Scientist: The target is an FeS assembly SUF system protein from Bacteroidota, possibly a single domain of it: MTTQNTFLQVEEDIIKMLKTVYDPEIPVNIYDLGLIYDVDVQDNGKVLITMTLTAPNCPAADFIFEDVKMRVEAVKAVKECEIKLTFEPEWHRDMMSEEAKLELGFL

The starting binder is a nanobody: QLQLVETGGGLVKPGGSLRLSCVVSGFTVGYYHMAWVRQAPGKELEWVSSISRGGTKTYYEDSVKGRFTISTDNAKNTLYLQMSSLKPEDTAVYYCARGLTANRLAGLDHWGQGTQVTVSS

Backbone model:
């Protein structure tokens, strides 16, 4: 198994877990909502998730971050998940997957 | 309708340079992760390079590090791959792709038709 294939499998498993996390106010998972800006899988088993929120003062932020951390750390190859919050670039509804846009009526 | 259209391929001698362009429509290039993926004749798809949302992080396959540079121009809604020090093994069809994750083939949901790059003396 090559290094590229190993990272690919871990990334796929992380994406599966991110699709199980929701903002309580929005009926679309945070991955399809476009809140995940980057998934950096490191050789030491650390994963850095760079993500945003739909608004900078989202009251559910701590709940979402704890859920992300818990779910990503459940992936076998992951020893630790760290979350970096950013608002650059600012989230825009056009960042959603096509499925999310359809679900929320933007298509 | 989403479209990704690659241009800039061609025939080039070893050691030469090419810049590939991917003009996108139907979405904003900076709002998604963008990738270049290549396929040599008779070979599987090989991830080449990715750029994160907003252009803040770039990733490269080991064999192209230091030779290829991925970038975006949001004003032109275009993804680029600047290729230099080209080798015969870089010969492939190069595809532009969009995804929700930055790194590799995982999560690529829309693809262009590809542009041929041939490196030959």
């Amino acid at each position: 198994m090559t290094t590229q294939n190993t990272f690919l499998q871990v990334e796929e498993d992380i994406i599966k877990m991110l699709k199980t996390v929701y903002d309580p106010e929005i009926p679309v998972n945070i991955y399809d909502l476009g809140l995940i800006y980057d998934v950096d899988v490191q050789d030491n088993g650390k994963v850095l998730i760079t993500m945003t929120l739909t608004a900078p003062n989202c009251p559910a932020a701590d709940f979402i971050f704890e859920d992300v951390k818990m779910r990503v750390e459940a992936v076998k190859a992951v020893k630790e998940c760290e979350i970096k919050l950013t608002f650059e670039p600012e989230w825009h509804r056009d960042m959603m997957s096509e499925e999310a846009k359809l679900e929320l009526g933007f298509l | 309708q989403l479209q990704l259209v690659e241009t800039g391929g061609g025939l080039v001698k070893p050691g030469g340079s090419l810049r590939l362009s991917c003009v996108v429509s139907g979405f904003t290039v900076g709002y998604y992760h963008m990738a270049w993926v290549r396929q040599a004749p008779g070979k599987e798809l090989e991830w080449v390079s990715s750029i994160s949302r907003g252009g803040t992080k770039t990733y490269y396959e080991d064999s192209v590090k230091g030779r290829f540079t991925i970038s975006t121009d949001n004003a032109k809604n275009t993804l680029y791959l600047q290729m230099s020090s080209l080798k015969p093994e870089d010969t492939a069809v190069y595809y532009c792709a969009r995804g929700l994750t930055a790194n590799r083939l995982a999560g690529l949901d829309h693809w262009g038709q590809g542009t041929q790059v041939t490196v030959s003396s």

Where does it sit?

Colleague: Numbering sequentially along each chain, with no antibody scheme, CDR2 lies against the target strand carrying Y37 and D38. CDR1 reaches target H92, D94 and M95, while CDR3 meets target Y31, S97, E98 and the helix bearing E11. All the structures and binding changes here are computed, not measured.

Scientist: In the first trial, will Y to Q at position 31, H to Y at 33 and S to I at 52 let the binder engage the target more strongly?

Colleague: No, less strongly, the prediction says. Binder Y31 rests against target H92, D94 and M95, whereas glutamine keeps only H92, with a hydrogen bond. Position 33 loses its bond to the target's Y37 backbone. I52 gains packing against target D38, apparently too little to compensate.

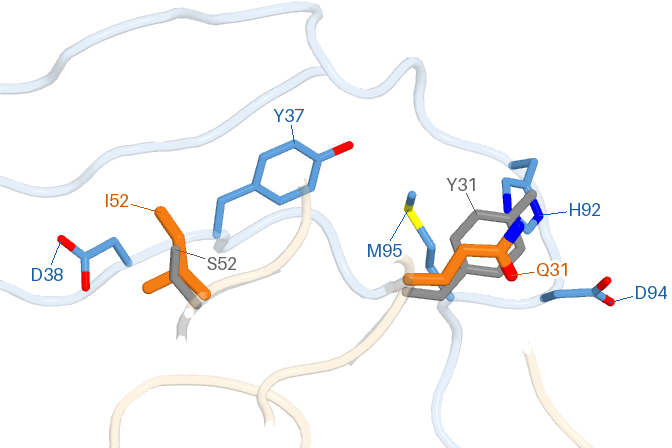
Y to Q at position 31 and S to I at 52 near target D38, H92 and M95, with old side chains gray, new ones orange and target residues blue. Each close-up shows one of several predicted models, with close polar atoms joined by dashes; some don't hold up in repeat predictions, and the text doesn't count them.

Scientist: Do R to M at position 53, L to N at 100, T to F at 101 and R to Y at 104 improve complementarity?

Colleague: No, predicted binding worsens. In the starting design, R53 bonds to the target's M95 backbone, L100 lies against target Y31 and S97, and R104 against target F7 and E11. The mutant cannot be placed reliably, so what replaces those contacts is unknown.

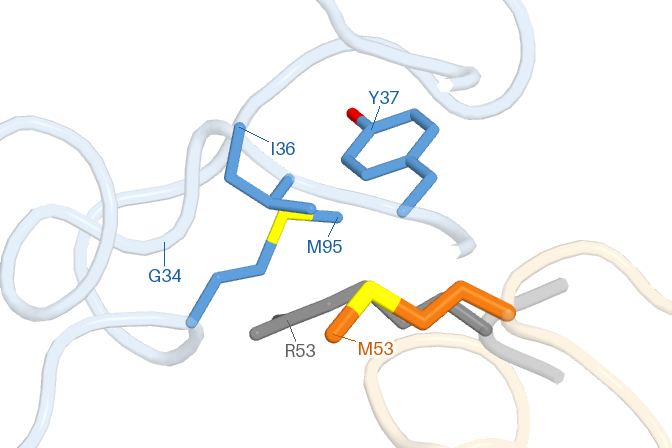
R to M at position 53, with target G34, Y37 and M95.

Scientist: Following S to D at position 52 and L to I at 105, how does the binder compare with the incumbent?

Colleague: It is predicted to bind comparably, so the starting design stays. Neither new side chain makes much contact. Binder T101 gains hydrogen bonds to the target backbone from I36 to D38, perhaps offsetting the contacts that R53 loses with target M95 and R104 with target E11.

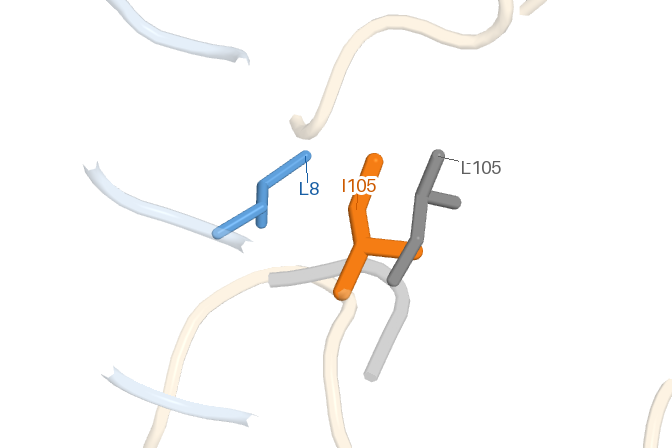
L to I at position 105, with target L8.

Scientist: What would you expect from R to T at position 53, Y to N at 59 and T to E at 101?

Colleague: Expect much weaker binding. The mutations remove R53 and the tyrosine that bonds to target D38. Glutamate may also bring a charge close to the target's largely nonpolar I15, Y31 and V39, but the pose is too uncertain to confirm that.

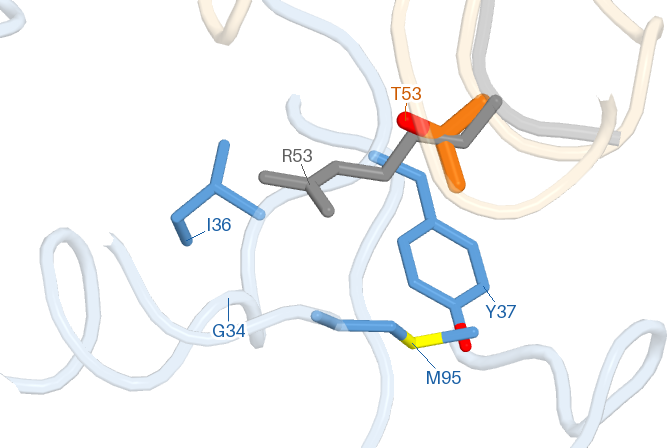
R to T at position 53, with target G34, Y37 and M95.

Scientist: Is binding lost with Y to E at position 32, R to Y at 53 and L to R at 100?

Colleague: Yes, predicted binding declines sharply. The incumbent's Y32 bonds to target K101 and the backbone of D94 and M96, and it is replaced along with two other contact residues. With no dependable pose, I cannot apportion the damage.

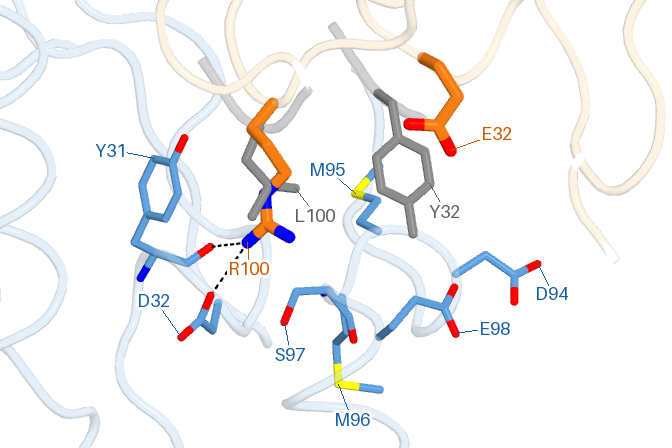
L to R at position 100 and Y to E at 32, with target Y31, D94, M95 and S97.

Scientist: Will K to Y at position 57 and A to S at 102 let the binder engage more strongly?

Colleague: Yes, more strongly in the prediction, and both are carried forward. Position 57 trades a salt bridge with target D38 for packing against it and a hydrogen bond to target K84. The ring and hydroxyl may suit that surface, though S102, which grazes target E11, could contribute too.

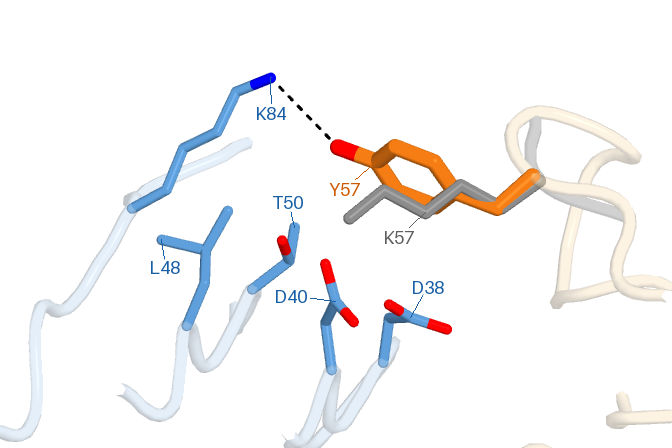
K to Y at position 57, with target D38, T50 and K84.

Scientist: Do Y to R at position 57, R to K at 98, N to V at 103 and L to V at 105 improve the fit?

Colleague: No, modelled binding worsens greatly. R57 forms salt bridges with target D38 and D40, and V103 packs against target E11, I15 and V39. But the bond to target K84 goes, K98 fails to keep the bridge to target E98, and hydrogen bonds to target Q4 and M95 disappear elsewhere. Those losses may outweigh the new charge pairs.

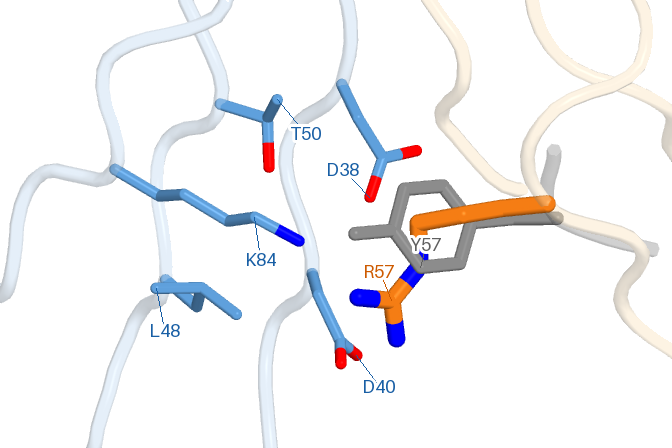
Y to R at position 57, with target D38, D40 and K84.

Scientist: After Y to F at position 32, H to L at 33 and T to V at 101, how does the binder compare?

Colleague: It is predicted to bind far better and becomes the incumbent. Valine swaps threonine's hydroxyl for a methyl, keeping contact with target Y31, I36 and V39 and adding D38, which plausibly suits this mostly hydrophobic patch. F32 gives up the tyrosine's hydrogen bonds but lies against target D94 and M95. Position 33 has no stable contact just before or after the change. No single mutation can take the credit.

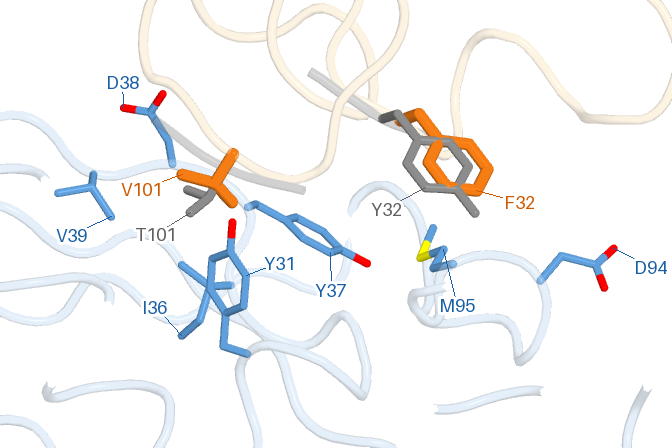
T to V at position 101 and Y to F at 32, with target Y31, I36, V39, D94 and M95.

Scientist: What should I expect from L to H at position 33 and Y to K at 57?

Colleague: Expect weaker binding, likely. Y57 packs against target D38 and T50 and bonds to T50 and K84, while lysine only brushes D38 and T50. That seems the likelier cause, since neither residue at 33 holds a lasting contact.

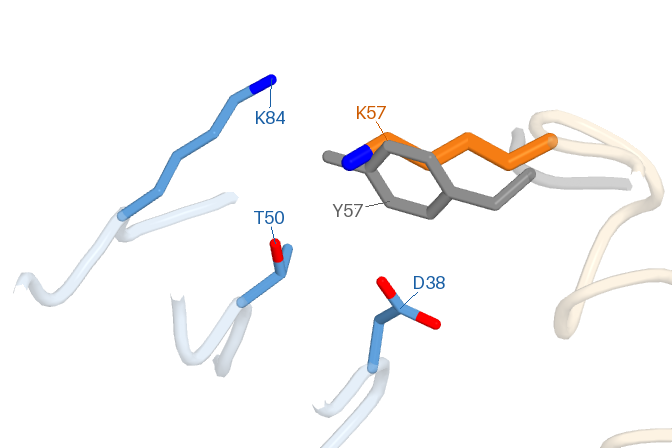
Y to K at position 57, with target D38, T50 and K84.

Scientist: Is binding lost with G to N at position 30 and N to H at 103?

Colleague: No, the prediction shows a gain, and both mutations stay. N103 only skims the target helix, whereas H103 bonds through its backbone to target E11, suggesting a better seated loop. Position 30 still hardly reaches target P89, though neighbouring binder Y31 now packs there.

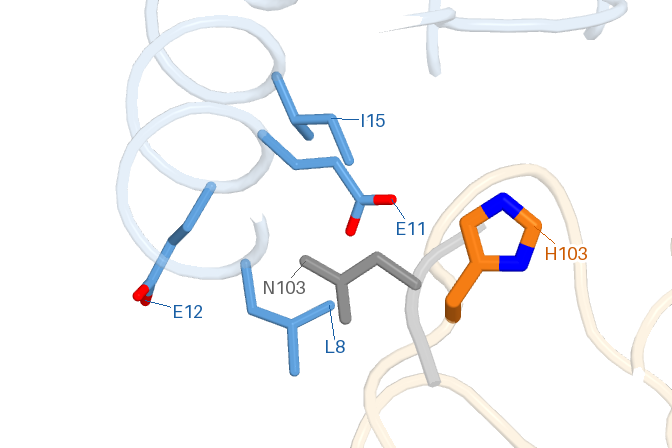
N to H at position 103, with target L8, E11, E12 and I15.

Scientist: Will S to N at position 52, R to I at 53, Y to F at 59 and L to Y at 100 strengthen engagement?

Colleague: No, it is predicted to weaken. N52 and Y100 gain hydrogen bonds to the target backbone. However, isoleucine cannot reproduce R53's bonds to the backbone of target I36 and M95, and F59 lacks the hydroxyl that bonds to target D38. Binder R98 also loses its bridge to target E98.

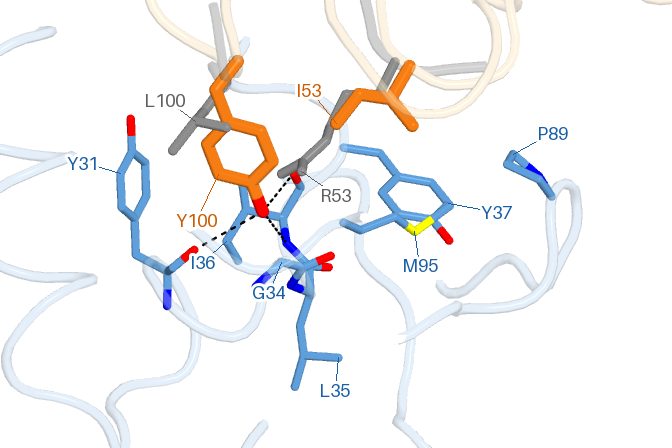
L to Y at position 100 and R to I at 53, with target Y31, G34, I36, Y37 and M95.

Scientist: Do N to D at position 30 and S to T at 102 improve complementarity?

Colleague: No, computed binding is far worse. S102 bonds to target E11 in the incumbent, and threonine loses that bond, perhaps because its extra methyl hinders the geometry. D30 remains marginal at target P89, but adds negative charge near an acidic site. Packing against target P89 and Q4 is lost elsewhere.

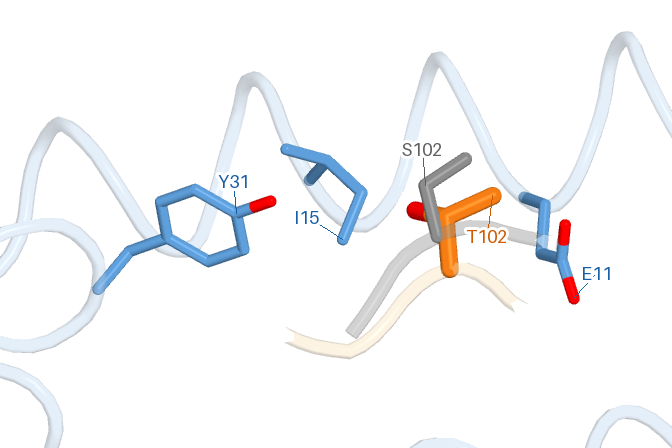
S to T at position 102, with target E11, I15 and Y31.

Scientist: Following T to I at position 56, Y to S at 57, H to K at 103 and G to A at 107, how does the binder compare?

Colleague: It is predicted to bind better, and all four join the incumbent. Position 56, previously without stable contact, now packs against target D38 and T50, as Y57 did, while S57 bonds to D38. K103 keeps the backbone bond to target E11, adds a salt bridge to it and bonds to the target's V39 backbone. A long, positive side chain seems well suited there. A107 makes no lasting contact.

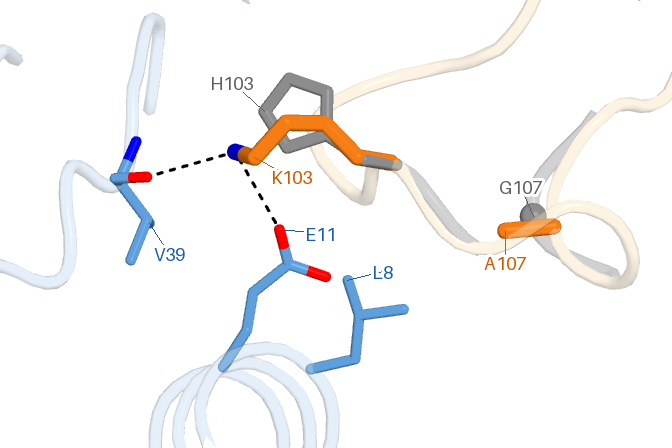
H to K at position 103 and G to A at 107, with target L8, E11 and V39.

Scientist: What would you expect from R to S at position 53, L to G at 100 and R to F at 104?

Colleague: Expect much weaker binding. S53 still touches target Y37 but loses the bonds to the target backbone, and G100 gives up target S97. F104 lies against target F7, L8 and E11, yet cannot replace arginine's salt bridge with target E12.

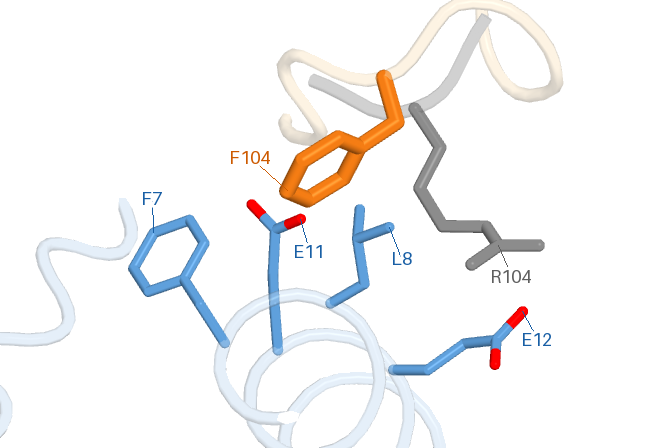
R to F at position 104, with target F7, L8, E11 and E12.

Scientist: Is binding lost with V to I at position 29, I to T at 56 and S to K at 57?

Colleague: No, predicted binding is preserved, and the incumbent stays. T56 keeps target T50 but loses D38, and K57 exchanges a hydrogen bond to target D38 for a salt bridge with D40, apparently an even trade. Position 29 has no stable contact either way.

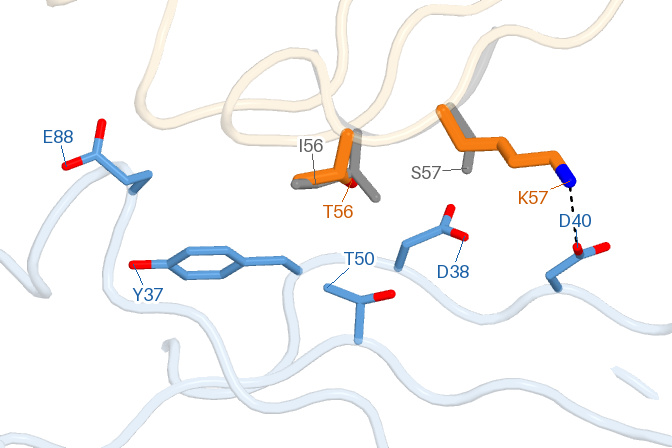
I to T at position 56 and S to K at 57, with target D38, D40 and T50.

Scientist: Will S to R at position 52 and V to W at 101 let the binder engage more strongly?

Colleague: No, far less strongly, by prediction. Position 52 moves from target D38 to Y37, and W101 reaches target E11 and I15 while leaving I36 and D38. The extra bulk probably explains why the binder shifts, losing I56's packing and R53's bond to target I36.

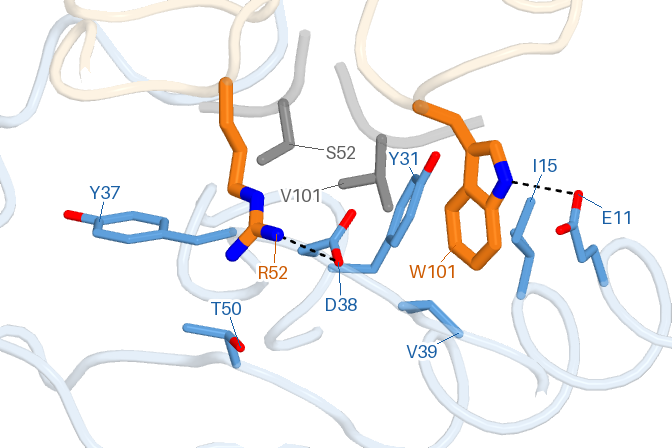
V to W at position 101 and S to R at 52, with target E11, I15, Y31, Y37 and D38.

Scientist: Which design is best overall?

Colleague: The one from trial 13, predicted to bind far better than the start, with a confidently modelled interface. It carries N30, F32, L33, I56, S57, V101, S102, K103 and A107: QLQLVETGGGLVKPGGSLRLSCVVSGFTVNYFLMAWVRQAPGKELEWVSSISRGGISTYYEDSVKGRFTISTDNAKNTLYLQMSSLKPEDTAVYYCARGLVSKRLAALDHWGQGTQVTVSS

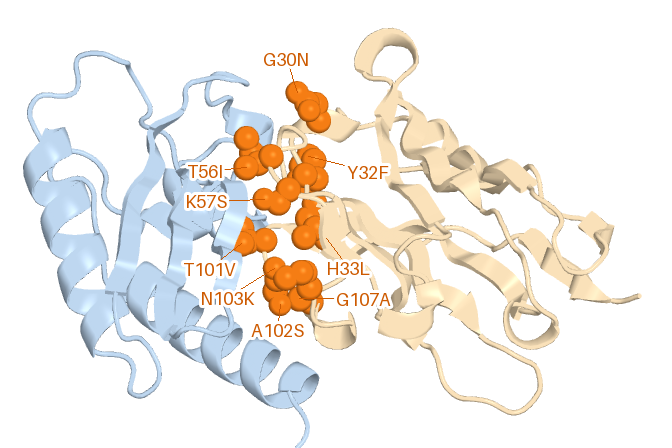
The final complex, with the target pale blue, the binder pale orange and side chains that differ from the start as orange spheres.

Scientist: So what does this target want from a binder?

Colleague: In CDR3, the predictions favor a compact hydrophobic residue at 101, against target Y31, I36 and V39. Beside it they favor polar and positive partners for the acidic helix: S102 and K103 for target E11, and R104 for E12. Around target D38 they favor a small residue at 52, packing from 56 or 57, and hydroxyls such as those of S57 and Y59. Binder R53 supplies hydrogen bonds to the target backbone, L100 covers target S97, and the binder's aromatic Y31 covers target H92, D94 and M95.

They argue against replacing R53 or L100, putting bulk or negative charge at 101, or putting a large side chain at 52. Adding salt bridges at 57 brings no dependable gain. Every trial combines mutations, so each of these preferences remains an inference.